# Side-chain swaps in an antibody against a Parabacteroides nucleotidyltransferase

The target was a nucleotidyltransferase family protein from Parabacteroides: MYIQQAIRKDVNRFTTICREHGIKTLYAFGSSVTDQFNPETSDIDLLVEMEDMEPMERGEKLLSLWDKLEAFFHRKVDLLTQKATTNPFLLQSINVTKLLLYDNQRKKVLI

The starting antibody Fv, with each chain numbered sequentially, was: VH: DVQLQESGPSLVKPSQTLSLTCSVTGDSFSSIFWSWIRKFPGNRLEYMGYVFDDEFTGYNPSLKSRISITRDTSKNQYYLDLNSVTTEDTATYYCANVSGYYWGQGTLVTVSA VL: DIVLTQSPATLSVTPGNSVSLSCRASQSINSYLHWYQQKSHESPRLLIKYASNLLSGIPSRFRGRGRGTRFRLSINSVETEDFGMYFCQQGLNRLRTFGGGTKLEIK

The two are predicted to dock like this:
């Protein structure tokens, strides 16, 4: 899968990004976890759950996280939270396809 | 793809509140950060601020006492309120996502007595 | 606040010639610098993200480079559709700002 290969090229940088932003879990979903991913044109779709924190800090960290993930992958990243996703069919599709990339309990990238 | 459309008054009197709506259609999961930018006469762009998750906003310090950006996720809309406007607030107002990939067409708002 | 200074303010060029536009930041923004084009009566169009990443659908005659405080946008062999305003925008932190713009016009 493209996303796992991209992370493996610089696991330390990816892990640092995740640790610095107060992430509980990070998942990939959609075409980024399938053979349909096109390295030239496809976006990276991510679902993040943040640790509990003050709303101002949470917003600043989400914005920073999104910028750093786009820089890391060199392509557009669509970053979602569970709270911001209101379409029940999209939620179901995400839950069927999602791949765990980072889990704070383990404090490591899961590739 | 995502489409953004500004709506609201084209003329506002000084001291009133300028209120605009951005309607978002298409793929609703593309971004969680929504912003307002304005272009003044003379082609200067100003980043006004953004909203995320209804609980977090980032405002341009020059507007901080006058600006409010809010959203209604059930309607896929977000809003700009700019209080106590003057003729210097005359500009074309754009809604856009924070990444800059998607922009509305812009709406000219004139502040005149 | 991070101030972006674009130069020149106006750049006149004959189609077919190449140009380079400058954006200077008041402090290091690493590579968090983006370039937009805006033609008359149109919305801004994102050309380049993170100093050098050309967006899909943007002609390859556009190239960005730079890091830290100095950035450039190059256009090889300018075409008539390239005339308009060009803005740099920084996104290092939540305070996002635009440069003053460079007008690219026909000579």

Binding was never measured; all structures and outcomes here are computed predictions.

## Heavy CDR2 and the light-chain edge

Step 1 combined heavy F52L and F56I, and predicted affinity was essentially unchanged. The leucine kept the old ring's contacts with target G59 and L62, while the isoleucine stayed on target P55 and traded G59 for R58. Smaller hydrophobic side chains apparently sufficed. The starting design remained the reference, the best design so far.

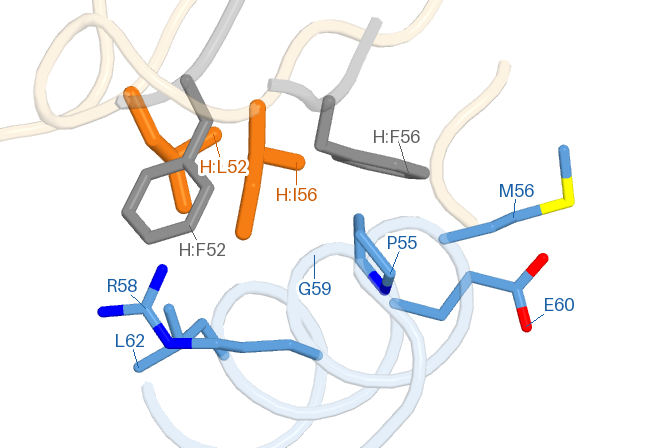
Heavy F52L and F56I beside target P55, R58, G59 and L62, with old side chains gray, new ones orange and target residues blue. Throughout, dashed lines are the polar contacts of just the one model drawn; some don't hold up in repeat predictions, and the text doesn't count them.

Step 2, heavy F56Y with light N53W, was predicted to improve binding and became the reference. The tyrosine lay against target P55 and M56 instead of P55 and G59. In light CDR2, the asparagine had only grazed target H74, whereas tryptophan rested on both H74 and R75. A broad indole suits histidine and arginine side chains, though either swap could have contributed.

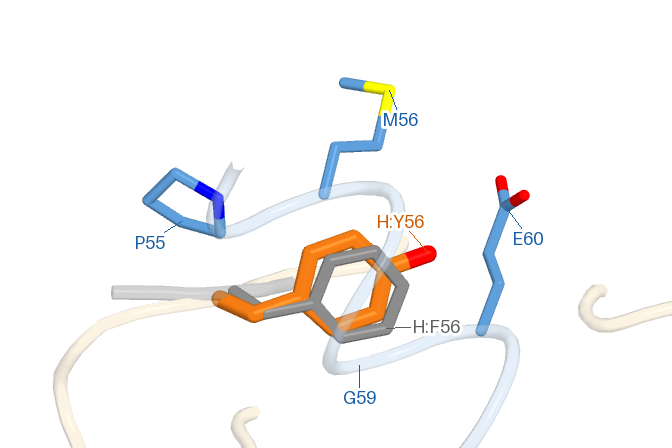
Heavy F56Y with target P55, M56, G59 and E60.

In step 3, heavy Y56F and light R94S left the ranking about level and were dropped. Phenylalanine still covered target P55 and M56 and added G59, while serine gave up the arginine's salt bridge to target E60. Neither the hydroxyl nor that charge pair seemed essential.

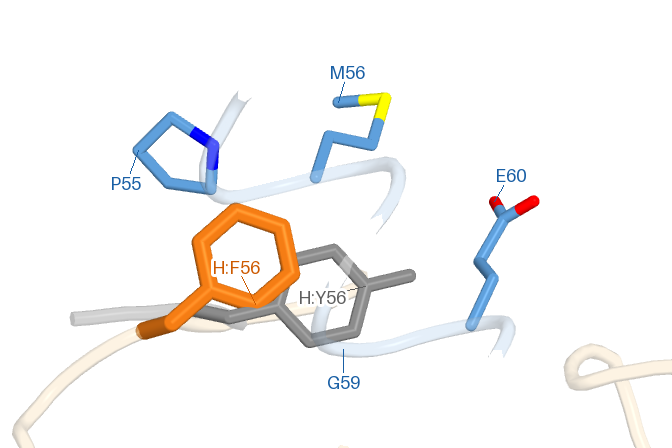
Heavy Y56F with target P55, M56, G59 and E60.

## Around target D67 and R58

The calculation was indifferent to step 4, heavy V98Y plus light Y32W, so the reference stood. Heavy residue 98 touched target L63 either way. Tryptophan kept the tyrosine's contacts with target D67 and K68 and reached A71, but heavy S99 left target W66. Extra bulk brought no evident net benefit.

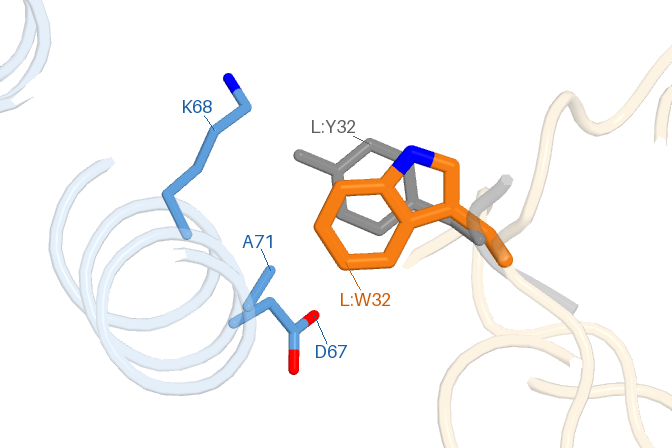
Light Y32W with target D67, K68 and A71.

Step 5 joined heavy D53N and Y56H to light Y32L; it ranked about the same and was set aside. Asparagine exchanged a salt bridge with target R58 for contact with A84. Histidine held target M56 but lost P55, and leucine lost K68 and merely brushed D67. The contacts did not explain why these losses cost so little.

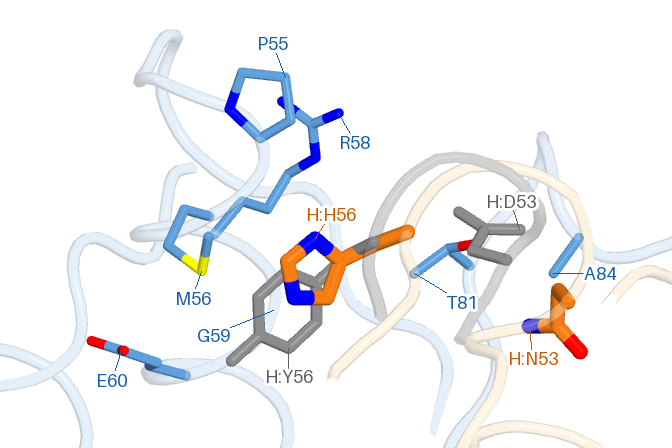
Heavy D53N and Y56H with target P55, M56, R58 and A84.

Heavy D53Y and Y56F, in step 6, also left predicted affinity steady and were not kept. Tyrosine abandoned the bridge to target R58 and leaned on K83 and A84, while heavy E55 lost its bridge to K83. Phenylalanine shifted from target M56 toward R58 and G59, retaining P55. New packing may have offset the lost charge pairs.

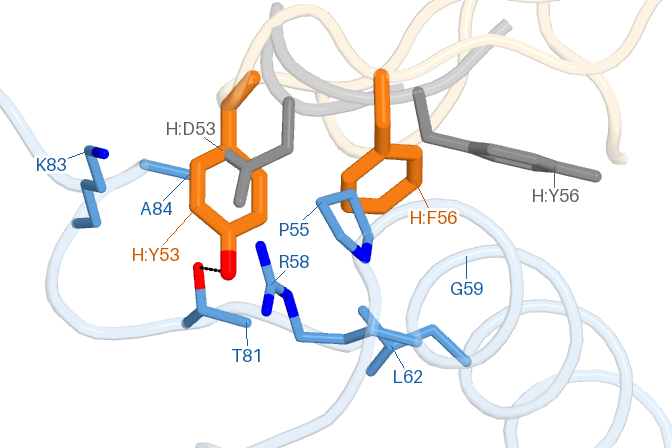
Heavy D53Y and Y56F with target P55, R58, G59, K83 and A84.

## Heavy CDR1 and neighboring loops

Step 7, heavy F29I and S99V, made no appreciable difference to the ranking, and the reference stayed. Isoleucine preserved packing on target L80 and L90, exchanging D78 for the target's own F29. Valine, like serine, touched target W66. Both swaps largely reproduced existing contacts.

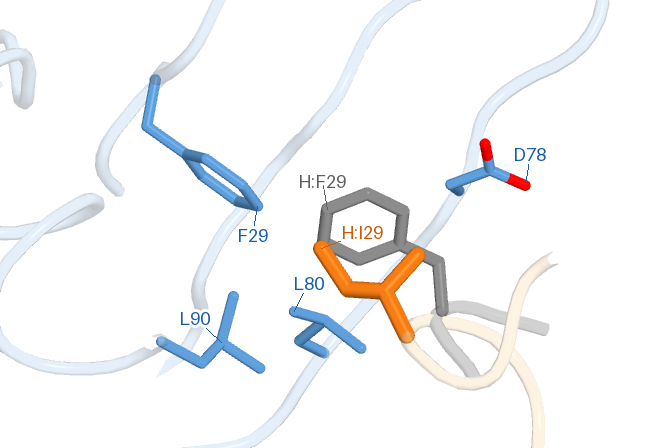
Heavy F29I with target F29, D78, L80 and L90.

Step 8 brought together heavy F52L, light G91T and light R94S, with no real change in predicted binding, and was dropped. Leucine kept target G59 but lost L62, and threonine, like glycine, hardly reached target D67. Serine replaced the salt bridge to target E60 with a hydrogen bond, again suggesting that arginine was optional there.

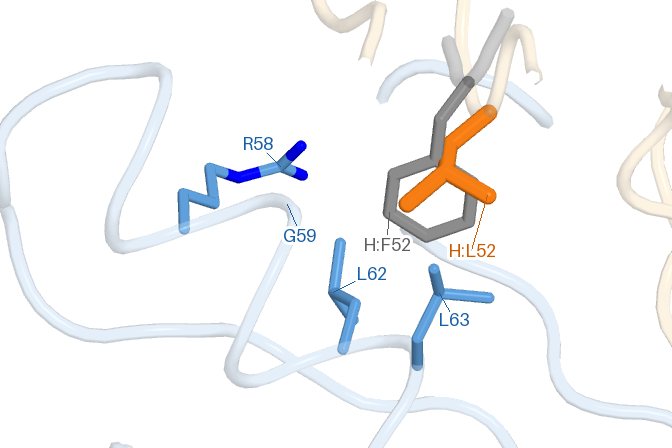
Heavy F52L with target R58, G59, L62 and L63.

Step 9, heavy I32N with light W53H and R96N, was predicted to weaken binding and was discarded. The heavy-chain asparagine lost isoleucine's packing on target L80 and A84. Histidine hydrogen-bonded to target H74 but no longer covered R75. Light N96 made no lasting contact, where arginine had touched target L63 and paired with D67. Any of these losses could have mattered.

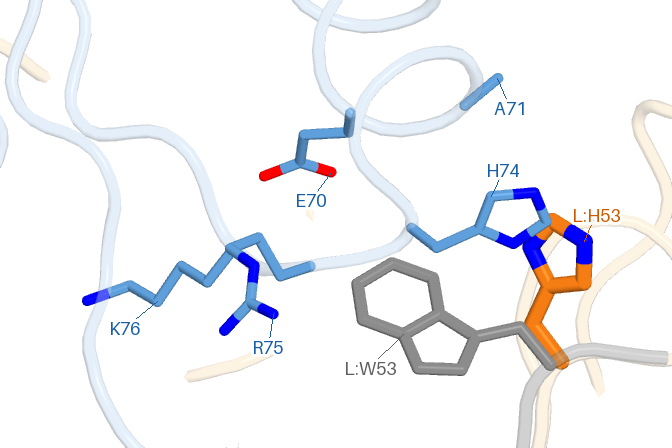
Light W53H with target H74, R75 and K76.

In step 10, heavy F52L and G58Y with light G91S were neither favored nor disfavored, leaving the reference in place. Leucine this time kept target L62 and lost G59. Heavy residue 58 made no stable contact as glycine or tyrosine, and light residue 91 still only skimmed target D67. The added atoms apparently found little to engage.

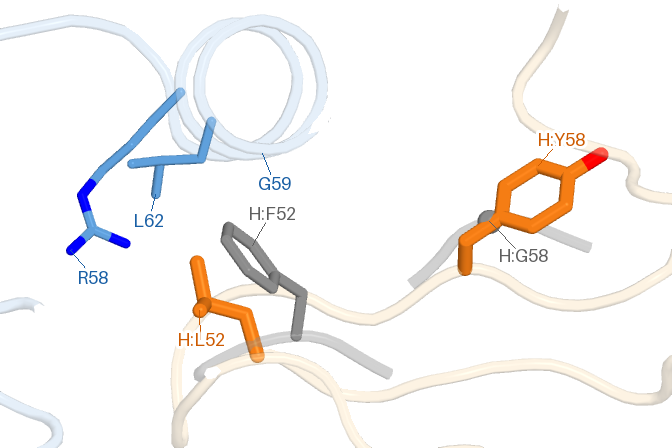
Heavy F52L and G58Y with target R58, G59 and L62.

## Heavy CDR3 and the target's W66 helix

With heavy S99Q and light I29V in step 11, predicted affinity increased, and this design became the reference. Glutamine retained serine's contact with target W66 and added hydrogen bonds to D67 and E70. Its longer arm can carry an amide donor out to these acidic residues. Light residue 29 had no persistent target contact in either form, so glutamine was the likelier cause, although it was not tested alone.

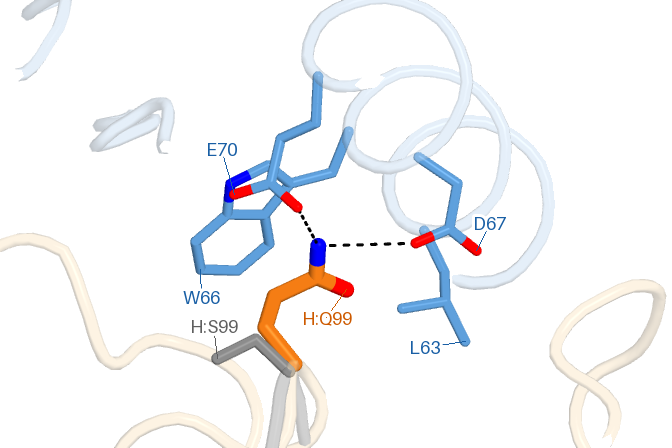
Heavy S99Q with target L63, W66, D67 and E70.

Step 12, heavy Q99N and light Y32A, was disfavored by the calculation and rejected. Asparagine, one methylene shorter, stayed on target W66 but lost both hydrogen bonds. Alanine gave up the ring's contacts with target D67 and K68, and light Y50 also lost its hydrogen bonds to D67 and E70. Thinner contact along this helix plausibly explained the decline.

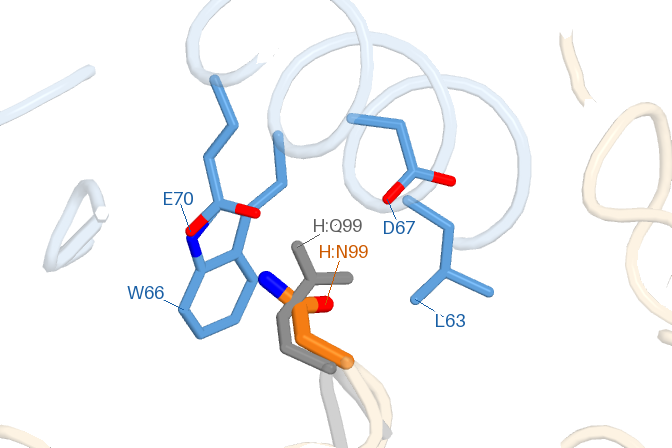
Heavy Q99N with target L63, W66, D67 and E70.

## The CDR1 and CDR2 loops of both chains

Step 13 made the swaps heavy F29E, heavy I32Y and light Y32H; it ranked alongside the reference and was not retained. Glutamate shed most of the packing on target L80 and L90. Where isoleucine had made only glancing contacts, tyrosine settled on target W66 and hydrogen-bonded to D78, perhaps compensating. Histidine kept target D67 but lost K68.

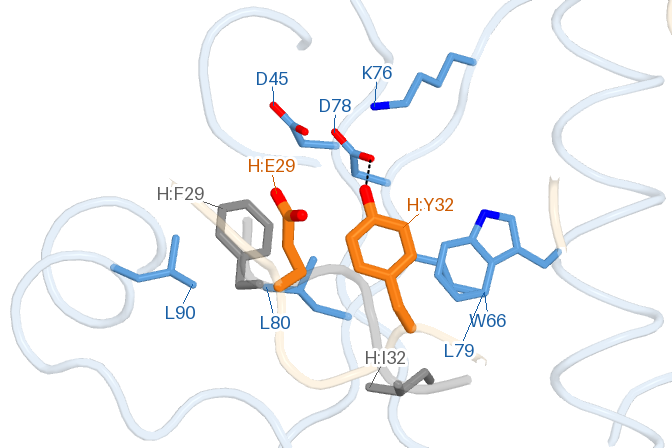
Heavy F29E and I32Y with target W66, D78, L80 and L90.

Predicted binding held steady in step 14, heavy S30T plus F52L, and so did the reference. Threonine brushed target D78 where serine had brushed W66. Leucine kept target G59 and exchanged R58 and L62 for L63, while heavy D53 gained a hydrogen bond to target T81. Contacts seemed to be redistributed without net gain.

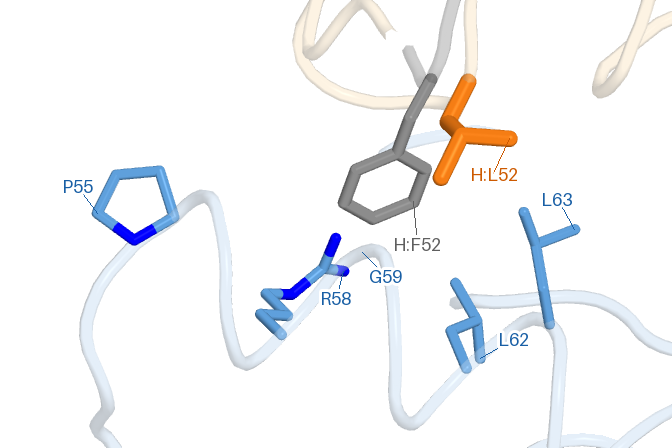
Heavy F52L with target R58, G59, L62 and L63.

Step 15, heavy F29V and Q99S with light W53E, was predicted to impair binding severely and was discarded. Valine lost contact with target L80 and L90, and serine forfeited the hydrogen bonds to D67 and E70. Glutamate hydrogen-bonded to target H74 but lost tryptophan's packing on R75 and K76, despite their opposite charge. Eroding three patches together probably accounted for the size of the drop.

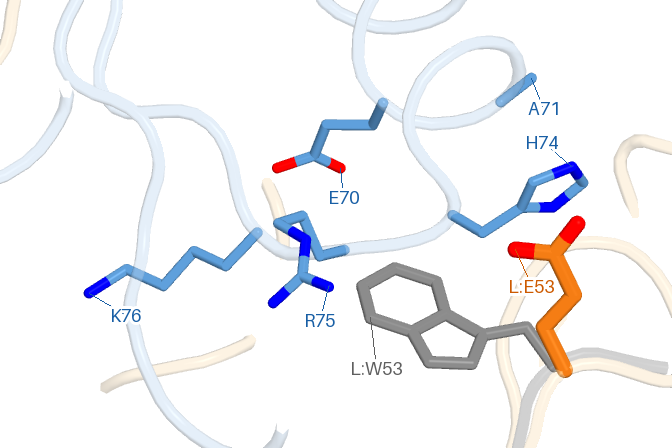
Light W53E with target H74, R75 and K76.

Step 16 combined heavy I32G and F52L with light Y32F; it ranked higher and became the reference. Glycine removed faint contacts with target L79, T81 and A84, leucine kept only G59, and phenylalanine preserved packing on D67 and K68. Nearby, heavy S30 gained a hydrogen bond to the backbone of target A84, and heavy D53 gained one to T81, although heavy E55 lost its salt bridges. Smaller side chains may have let the loops settle differently, but no swap was isolated.

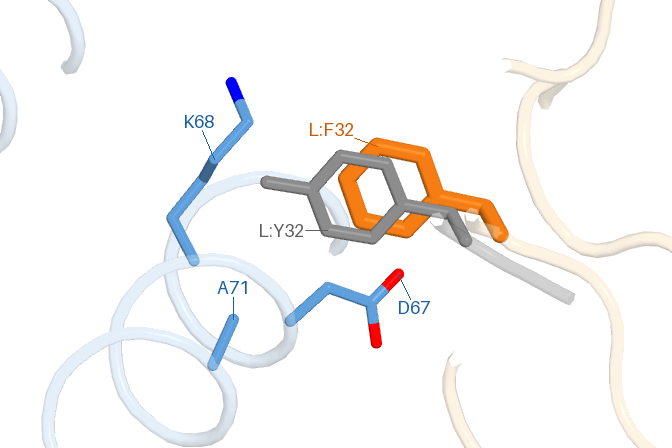
Light Y32F with target D67, K68 and A71.

## The whole interface

The best design overall came from step 16: VH: DVQLQESGPSLVKPSQTLSLTCSVTGDSFSSGFWSWIRKFPGNRLEYMGYVLDDEYTGYNPSLKSRISITRDTSKNQYYLDLNSVTTEDTATYYCANVQGYYWGQGTLVTVSA VL: DIVLTQSPATLSVTPGNSVSLSCRASQSVNSFLHWYQQKSHESPRLLIKYASWLLSGIPSRFRGRGRGTRFRLSINSVETEDFGMYFCQQGLNRLRTFGGGTKLEIK

It carried heavy I32G, F52L, F56Y and S99Q, and light I29V, Y32F and N53W. It ranked far above the start, with a confidently predicted interface.

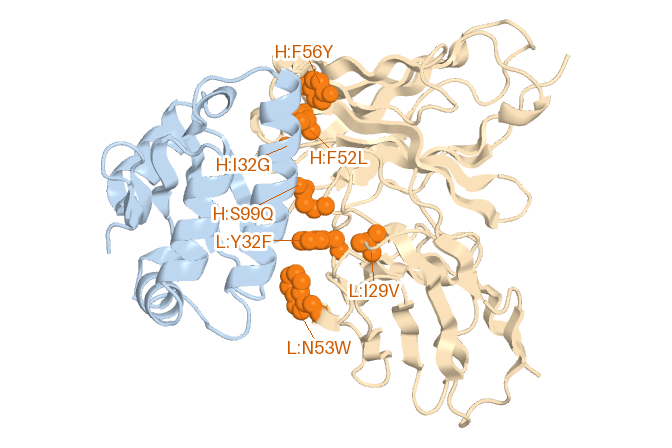
The final complex, with the target pale blue, the binder pale orange and side chains that differ from the start as orange spheres.

For this target, the predictions favored aromatic coverage of its helical face: heavy F33 on target L62, L63 and W66, heavy Y56 on P55 and M56, and light F32 on D67 and K68. Light W53 extended that coverage to target H74 and R75, and heavy Y101 and Y102 to K76. Heavy position 52 accepted leucine or phenylalanine beside target G59, and heavy position 32 needed no side chain.

Polar partners completed the favored design: light Y50 at target D67 and E70, light K49 at E70, and heavy D53 and D54 at R58. Glutamine was preferred at heavy 99, though its hydrogen bonds did not persist in the final model, leaving its contact with target W66. The salt bridges from heavy D53 and light R94 appeared replaceable.

The calculation disfavored combinations that shortened heavy Q99, replaced light W53 with a smaller polar residue, cut light position 32 to alanine or removed light R96. Each was tested alongside other swaps, so these are patterns to avoid rather than individually established penalties.